Designing a nanobody against a bacterial toxin-antitoxin protein

The target, a cytotoxic translational repressor from a bacterial toxin-antitoxin stability system: MADNTLRLDLNSPVFQRDLFVLEKAEQTALLSTLKRLSTMSWPQVYADRGLKWEAIHSRQGPNGQRLYSFRASKVFRVLGYRDGPWLRILSLHADHDSAYH

The starting binder, a nanobody: QVQLVESGGGLVQPGGSLRLSCAASGFTDSIFTWGWFRQDPGKEREFVAALDDLFGTTAYADSVKGRFTISRDNAKNTLYLQMNNPKPEDTAVYYCARGSGLNIKRLRKNPDYWGQGTQVTVSS

This is the structural model for those sequences.
């Protein structure tokens, strides 16, 4: 099997609730990013400058996997982890530069 | 089994300070948000402040910006609200609240868990 081929796991109820509370423009930005990811290999994901792929060292995923964050828009990022060929999405979170009011 | 317990409420003079604590127990999730709400008698609970526990991103209600500071100590599973320069309109029952995931906007709208509350009274 080609372990470099990315598959998306969008089954998390937390992720789904996060998706559904976004405004329409931000839902579109998120879906555009996920659509791009669905056509990429893992080496392409790691090399993509637009994703701003960032390792998170302070916590681990369900089986000790390293957590990663990547950009979906100017205001929010996506938290997930790699599980074999899967990118499993956990939650959305604010970008470092975004303003929360 | 899960529990949020507030403490540190009481009487405070205007211009003084008070620190509220919220101890969490029984939670198994590692990806969450938590924060503070407050409620006057007969009114809806209103948002005060929150943070995502992973990245430390904070949000504050406009009425408390620059006066209140939210923080946490993960070793103690405790969330804090430092209330500086309190005003009489800050008098309320303060509630700790928590939600799954890192989205502060969802926490503001509908938290998953609540504490029992602690009374803060700012004397005139």
């Amino acid at each position: 099997m080609a372990d470099n081929t990315l598959r998306l796991d969008l089954n998390s109820p937390v992720f789904q609730r996060d998706l559904f509370v976004l405004e329409k423009a931000e839902q579109t930005a998120l879906l555009s990013t996920l659509k791009r990811l669905s056509t990429m290999s893992w080496p392409q994901v790691y090399a993509d400058r637009g994703l701003k792929w960032e390792a998170i060292h302070s916590r681990q995923g369900p089986n000790g996997q390293r957590l990663y964050s990547f950009r979906a828009s100017k205001v929010f990022r996506v938290l997930g982890y790699r599980d074999g060929p899967w990118l499993r999405i956990l939650s959305l979170h604010a970008d470092h530069d975004s303003a929360y009011h | 089994q899960v529990q949020l317990v507030e403490s540190g409420g009481g009487l405070v003079q205007p211009g003084g300070s008070l620190r509220l604590s919220c101890a969490a127990s029984g939670f198994t999730d590692s990806i969450f948000t938590w924060g503070w709400f407050r409620q006057d008698p007969g009114k809806e609970r209103e948002f005060v402040a929150a943070l995502d526990d992973l990245f430390g991103t904070t949000a504050y209600a406009d009425s408390v910006k620059g006066r209140f500071t939210i923080s946490r100590d993960n070793a103690k599973n405790t969330l804090y609200l430092q209330m500086n320069n309190p005003k009489p309109e800050d008098t309320a029952v303060y509630y700790c609240a928590r939600g799954s995931g890192l989205n502060i906007k969802r926490l503001r709208k509908n938290p998953d868990y609540w504490g029992q509350g602690t009374q803060v009274t700012v004397s005139s």

At the starting site, the binder's CDR1 and CDR2 loops meet target Arg59 and a patch formed by Ile56, Leu79 and His93, while CDR3 reaches target Ser91, His93 and Arg17. Numbering runs sequentially along each chain, not by an antibody scheme, and mutations are always in the binder. All structures and binding effects here are computed rather than measured.

1. What happens with F55D and D112S? Binder Phe55 in CDR2 rests against target Ile56 and His93, and binder Asp112 in CDR3 forms a salt bridge with target Arg17. Predicted binding is much weaker, and no reliable pose emerges. Removing an aromatic contact and a charge pair together is the likely cost.

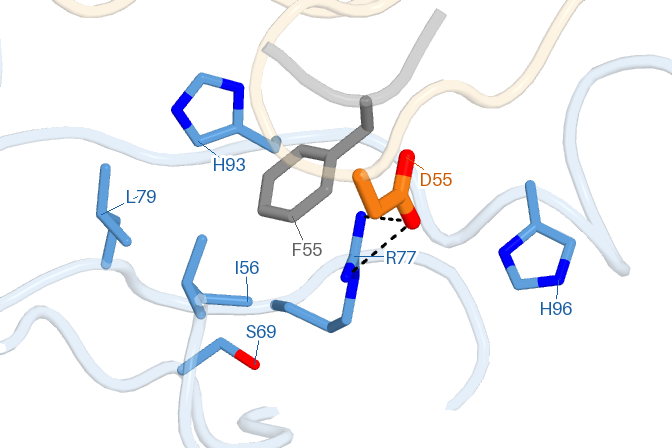
F55D near target Ile56 and His93, with the old side chain gray, the new one orange and target residues blue. These views use one predicted model apiece and draw its polar contacts as dashes; a bond that most other predictions lack is treated as absent in the text.

2. How does the starting design respond to F32E, S100Y and L102S? Binder Phe32 grazes target Arg59, Ser100 grazes target Val14 and Arg17, and Leu102 lies against target His93 while its backbone hydrogen-bonds to target Ser91. This design comes out far behind in the prediction. With no dependable pose, the contacts cannot say which mutation is responsible.

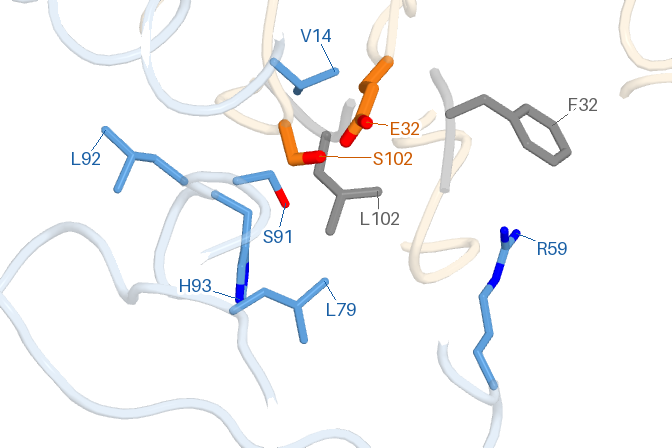
L102S and F32E, with target Arg59, Ser91 and His93.

3. What if L102S is paired with D53I? Binder Asp53 holds target Arg59 through a salt bridge and a backbone hydrogen bond, while Leu102 meets target Ser91 and His93. Predicted affinity is much lower, and the binder's placement is uncertain. Isoleucine cannot pair with arginine's charge, which may contribute.

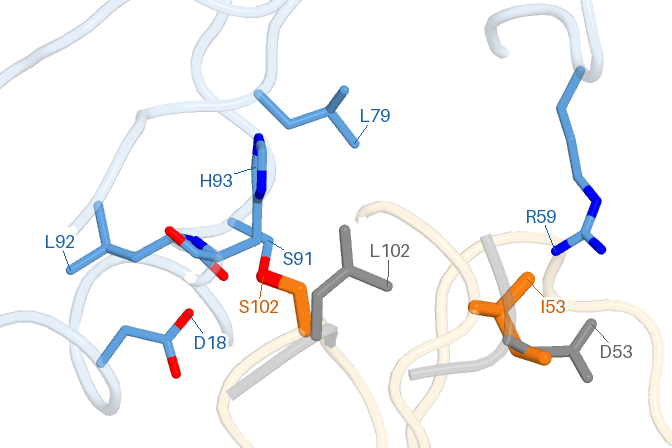
L102S and D53I laid onto the earlier design's pose, near target Arg59, Ser91 and His93.

4. How do D53N, S100P and I104F fare? Binder Asp53 pairs with target Arg59, Ser100 skims target Val14 and Arg17, and Ile104 has no steady partner. The design is predicted to bind far worse and finds no convincing pose. Asparagine keeps aspartate's shape without its charge, a plausible cause, though the CDR3 mutations could also matter.

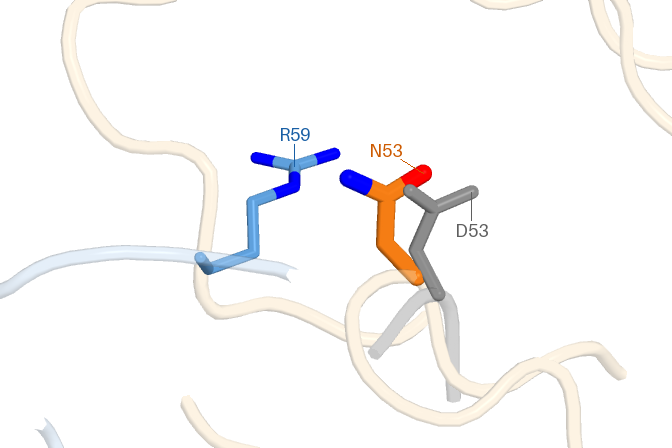
D53N beside target Arg59.

5. What do S100T and D112N do around target Arg17, which binder Ser100 brushes and binder Asp112 holds in a salt bridge? Predicted binding is reduced. The new Thr100 hydrogen-bonds to that arginine, but Asn112 loses steady contact, and the binder's backbone bond to target Ser91 disappears. A neutral hydrogen bond seems not to repay these losses.

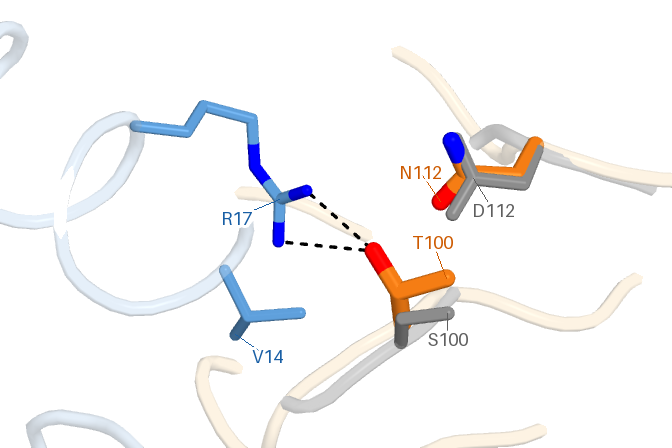
S100T and D112N, with target Val14 and Arg17.

6. What follows from S30D, L54R and K105R? Binder Ser30 makes a backbone hydrogen bond to target Arg59, Leu54 nestles among target Ile56, Arg59 and Leu79, and Lys105 just reaches target Tyr100. Predicted binding is far weaker, with no trustworthy pose. An arginine at 54 would put positive charge beside target Arg59 and nonpolar side chains, probably a poor match.

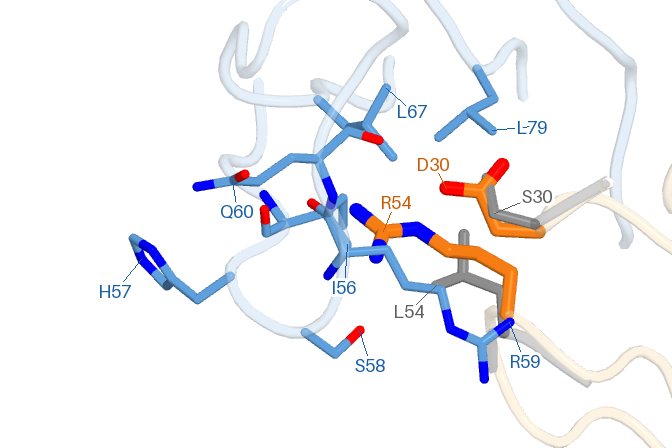
L54R and S30D laid onto the earlier design's pose, near target Ile56, Arg59 and Leu79.

7. What about L54I and N103M? Binder Leu54 touches target Ile56, Arg59 and Leu79, while Asn103 in CDR3 lightly meets target Asp18, Val21, Ser91 and Leu92. Predicted binding is stronger, and this design replaces the start as the current lead. Met103 presses against target Asp18, Phe76, Leu92, His93 and Tyr100, whereas Ile54 keeps only target Arg59. Binder Asp52 gains a hydrogen bond to target His93, though the bond to target Ser91 goes. The long nonpolar methionine probably fills space that asparagine left open, but neither mutation is tested alone.

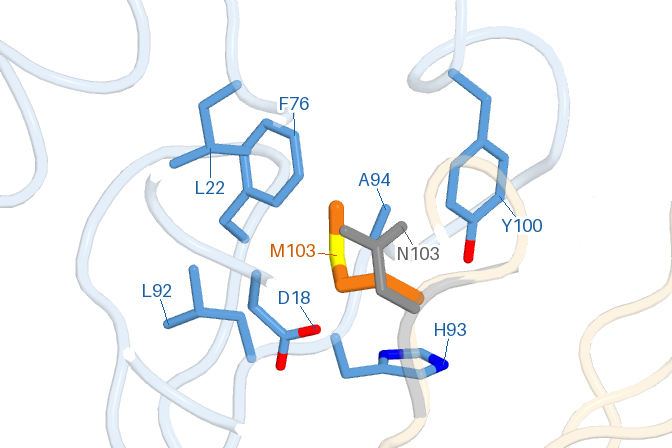
N103M among target Asp18, Phe76, Leu92, His93 and Tyr100.

8. Where do S30N, G101S and I104F take the current lead? Binder Ser30 has its backbone bond to target Arg59, Gly101 skims target Val14 and Ser91, and Ile104 now leans on target Tyr100. The design comes out behind in the prediction. Ser101 gains a hydrogen bond to target Asp18, but Asn30 and Phe104 hardly reach the target, and binder Asp52 lets go of target His93. The losses apparently outweigh the gains.

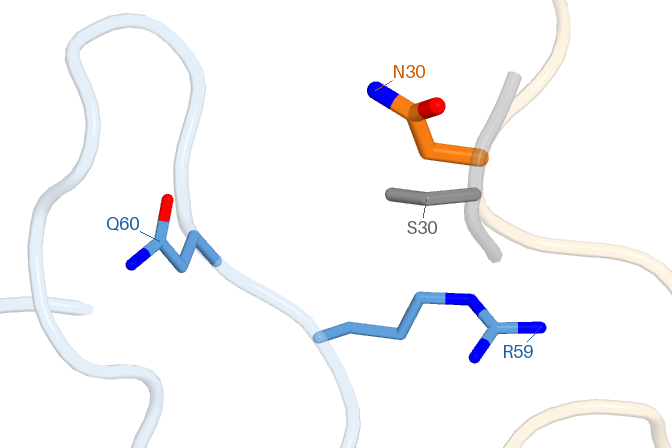
S30N beside target Arg59 and Gln60.

9. How do S30T, S100P and M103L compare? Binder Ser30 bonds to target Arg59, Ser100 grazes target Val14 and Arg17, and Met103 occupies the patch around target Leu92. Predicted affinity is higher, so all three mutations carry forward. Thr30 keeps the backbone bond, and Pro100 settles against target Val14. Leu103 touches fewer residues but makes a backbone-to-backbone hydrogen bond with target Leu92, and the bond to target Ser91 returns. Proline may stiffen CDR3 in a shape that suits this strand.

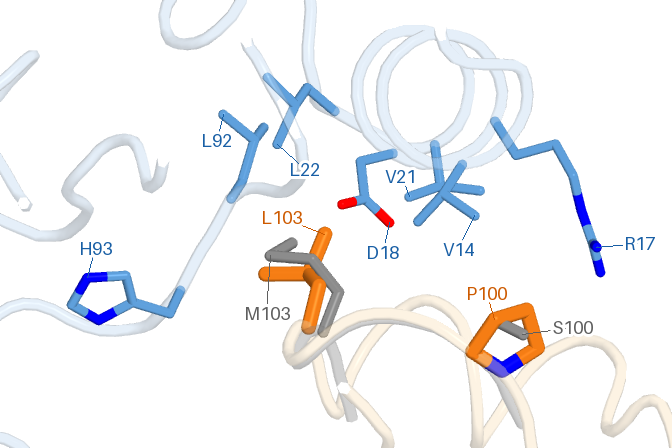
M103L and S100P, with target Val14, Asp18 and Leu92.

10. What comes of I31L, L102H and K105W? Binder Ile31 contacts target Leu79, Leu102 meets target Ser91 and His93, and Lys105 lies on target Val21 with salt bridges to target Glu23 and Glu26. Predicted binding is greatly reduced. The pose shifts: His102 and Trp105 find new partners, including target Asp18 and Tyr100 respectively, but Leu31 makes only glancing contact. The salt bridges from binder positions 105 and 112 vanish, which may explain much of the drop.

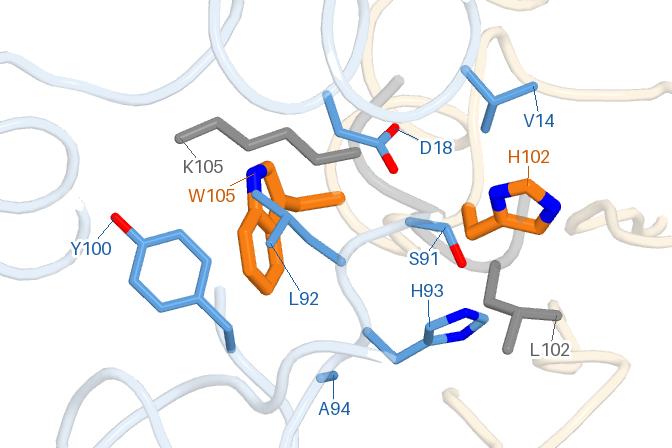
K105W and L102H, with target Asp18, His93, Ala94 and Tyr100.

11. Do T57L, L102I and D112E change the picture? Binder Thr57 brushes target Ala94, Leu102 meets target Ser91 and His93, and Asp112 pairs with target Arg17. The design is predicted to bind worse. Yet Leu57 rests on target Ala94 and His96, Ile102 adds target Leu79, and Glu112 keeps the salt bridge. The contacts do not explain this result.

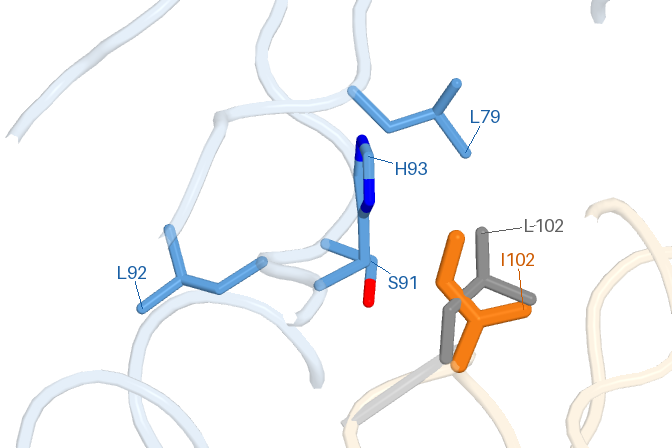
L102I near target Leu79, Ser91 and His93.

12. What is the effect of T30Q, I31V and L102N? Binder Thr30 bonds to target Arg59, Ile31 touches target Leu79, and Leu102 meets target Ser91 and His93. Predicted affinity is lower. The replacements keep those neighbors, but binder positions 30 and 53 both lose their backbone hydrogen bonds to target Arg59. A looser hold on that arginine is a possible cause.

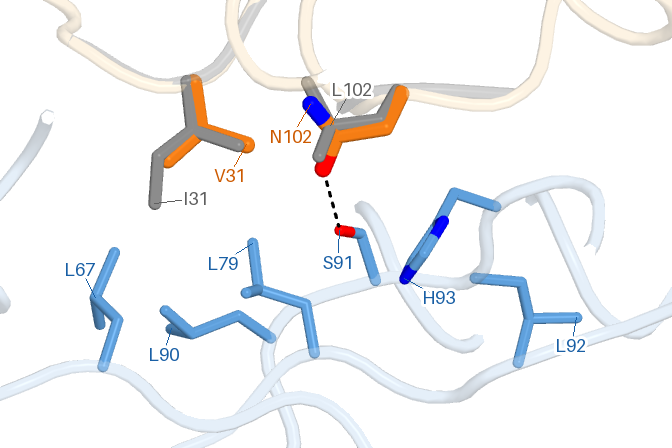
L102N and I31V, with target Leu79, Ser91 and His93.

13. How does CDR2 respond to I54H, T58Y and A59R? Binder Ile54 lies against target Arg59, while binder Thr58 and Ala59 have no lasting contact. Predicted binding is much weaker. His54 touches target Ile56 and Arg59 and hydrogen-bonds to target Ser58, and the other new side chains scarcely engage. These contacts offer no clear explanation, though position 54 may prefer an aliphatic side chain.

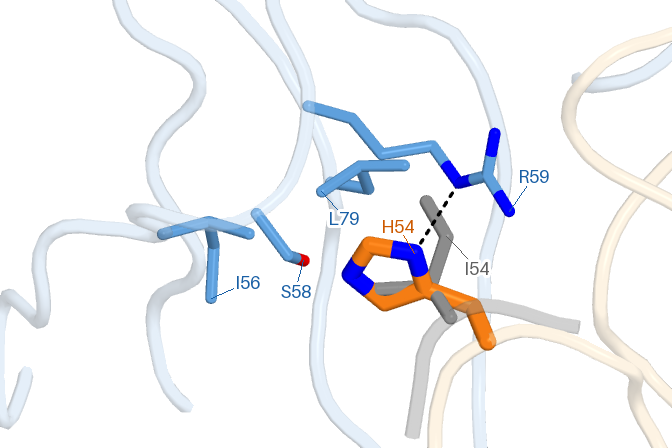
I54H among target Ile56, Ser58 and Arg59.

14. What results from F55L, N110L and D112E? Binder Phe55 covers target Ile56 and His93, Asn110 grazes target Arg17, and binder Asp112 pairs with that same arginine. This design falls behind the current lead in the prediction. In a shifted pose, Leu55 meets target Arg77 and His93, but binder Leu110 and Glu112 lack steady partners. Lost links to target Arg17, Glu23 and Ser91 probably contribute.

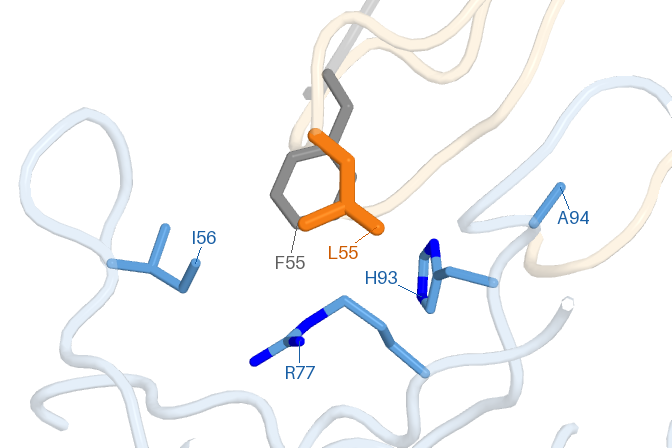
F55L near target Ile56, Arg77 and His93.

15. And I54K, F55Y and D112N? Binder Ile54 contacts target Arg59, Phe55 contacts target Ile56 and His93, and Asp112 pairs with target Arg17. Predicted affinity is far lower, and no reliable pose is found. Adding positive charge near one target arginine while removing negative charge near another is likely unfavorable.

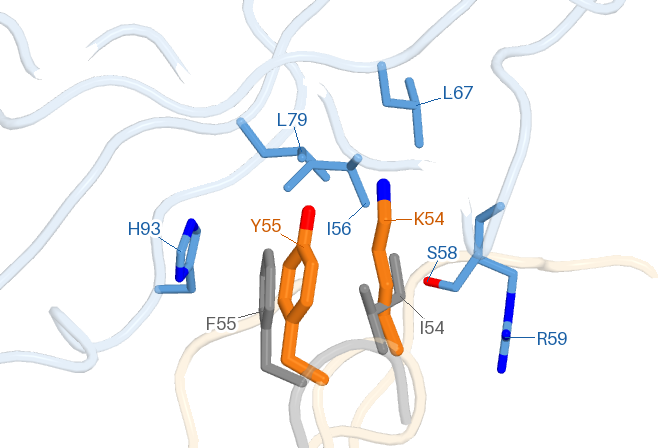
F55Y and I54K laid onto the earlier design's pose, near target Ile56, Arg59 and His93.

16. How do D53Q, F55L and L102Q play out? Binder Asp53 pairs with target Arg59, Phe55 rests on target Ile56 and His93, and Leu102 meets target Ser91 and His93. The design is predicted to bind much worse, with its placement unresolved. As in designs 3 and 4, losing the charge at 53 is a suspect.

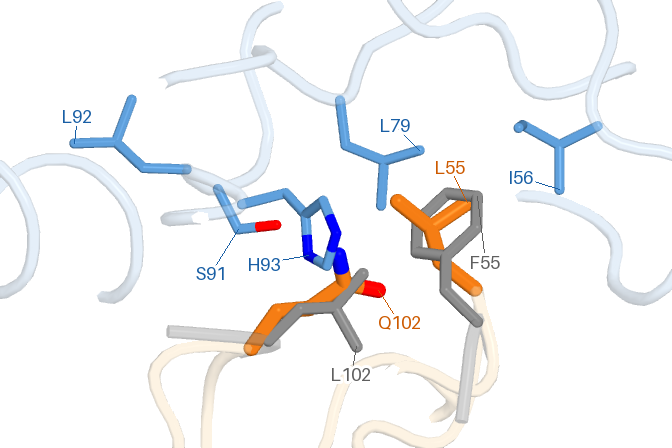
L102Q and F55L, with target Ile56, Ser91 and His93.

17. What happens with I54L, L102G and L103M? Binder Ile54 touches target Arg59, Leu102 meets target Ser91 and His93, and Leu103 lies against target Asp18 and Leu92, bonding to the latter's backbone. Predicted binding is improved, making this the current lead. Leu54 contacts target Arg59, Leu79 and His93. Binder Gly102 and Met103 both make backbone hydrogen bonds to target Asp18, and the methionine spreads across target Val21, Leu22, Leu92, His93, Ala94 and Tyr100. Binder Asp52 and Thr57 gain hydrogen bonds to target His93 and Ala94 respectively. Glycine's flexibility may let the loop seat methionine more fully, although the individual contributions cannot be separated.

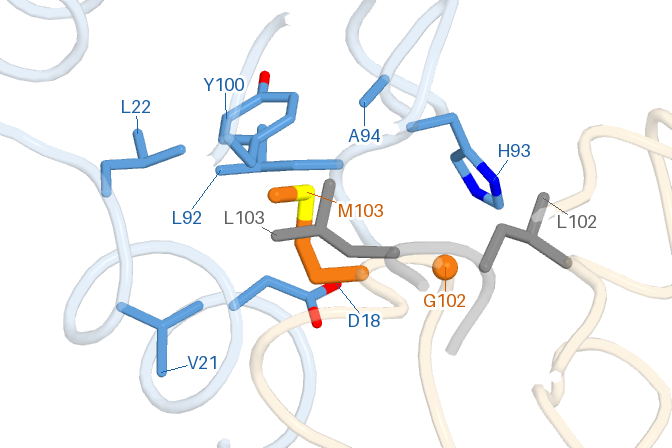
L103M and L102G among target Asp18, Val21, Leu22, Leu92 and Tyr100.

18. What do D52H, L54E and F55W bring? Binder Asp52 hydrogen-bonds to target His93, Leu54 touches target Arg59, Leu79 and His93, and Phe55 lies on target Ile56, Arg77 and His93. Predicted binding is sharply reduced, leaving no dependable pose. A charge beside target Leu79 and bulkier rings around target His93 may disrupt the fit.

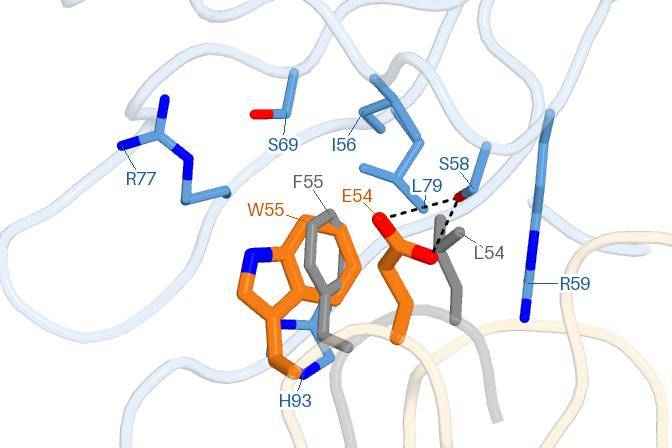
F55W and L54E, with target Ile56, Arg59, Leu79 and His93.

19. Where do L54H, A59T and G102S land? Binder Leu54 contacts target Arg59, Leu79 and His93, Ala59 rests on target Asp97, and Gly102 bonds to target Asp18. The design comes out far behind in the prediction. His54 retains only target Arg59, the new Thr59 loses steady contact, and Ser102 trades target Asp18 for target Leu92 and His93. Thinner nonpolar packing and a rearranged CDR3 are plausible reasons.

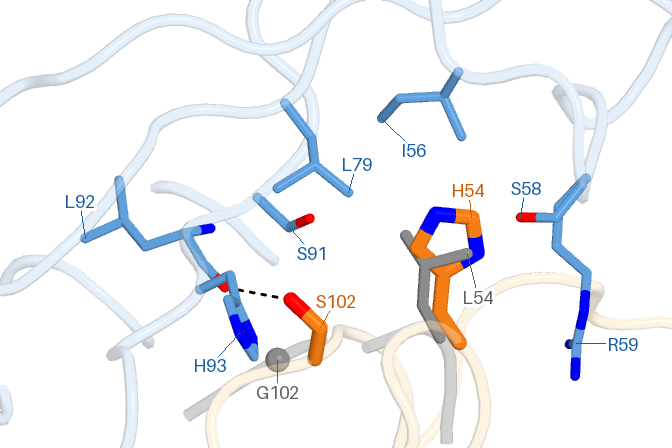
L54H and G102S, with target Arg59, Leu79, Leu92 and His93.

The best overall is design 17, which has a confidently modelled interface and is predicted to bind far better than the start. Its net mutations are S30T, S100P, L102G and N103M.

Its sequence: QVQLVESGGGLVQPGGSLRLSCAASGFTDTIFTWGWFRQDPGKEREFVAALDDLFGTTAYADSVKGRFTISRDNAKNTLYLQMNNPKPEDTAVYYCARGPGGMIKRLRKNPDYWGQGTQVTVSS

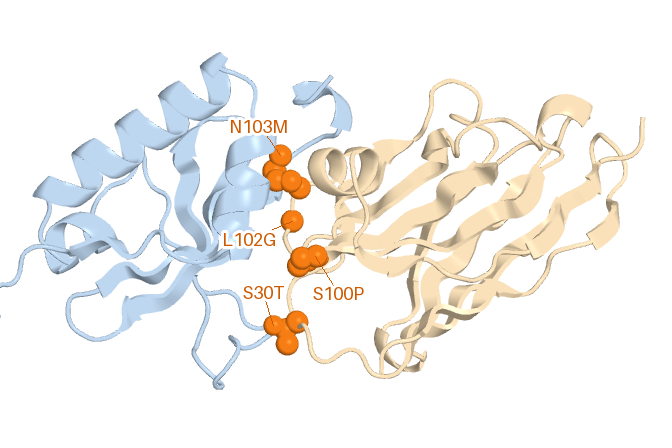
The whole final complex, with the target pale blue, the binder pale orange and side chains that differ from the start as orange spheres.

What does this target want from a binder? Because mutations always come in groups, each preference is an inference. The predictions favor complementary charges: binder Asp53 opposite target Arg59, binder Asp112 opposite target Arg17, and binder Lys105 opposite target Glu23. They also favor nonpolar cover for target Ile56, Leu79 and His93, supplied by binder Ile31, Phe55 and a leucine or isoleucine at 54. Hydrogen bonds from binder Thr30, Asp52 and Thr57 surround this patch.

In CDR3, the favored combination is proline at 100 against target Val14, glycine at 102 with its backbone bonded to target Asp18, and a long nonpolar side chain at 103 reaching between target Leu22, Leu92 and Tyr100. The predictions argue against removing the acids at binder positions 53 and 112, placing charged residues or histidine at 54, replacing phenylalanine at 55, or putting polar side chains at 102.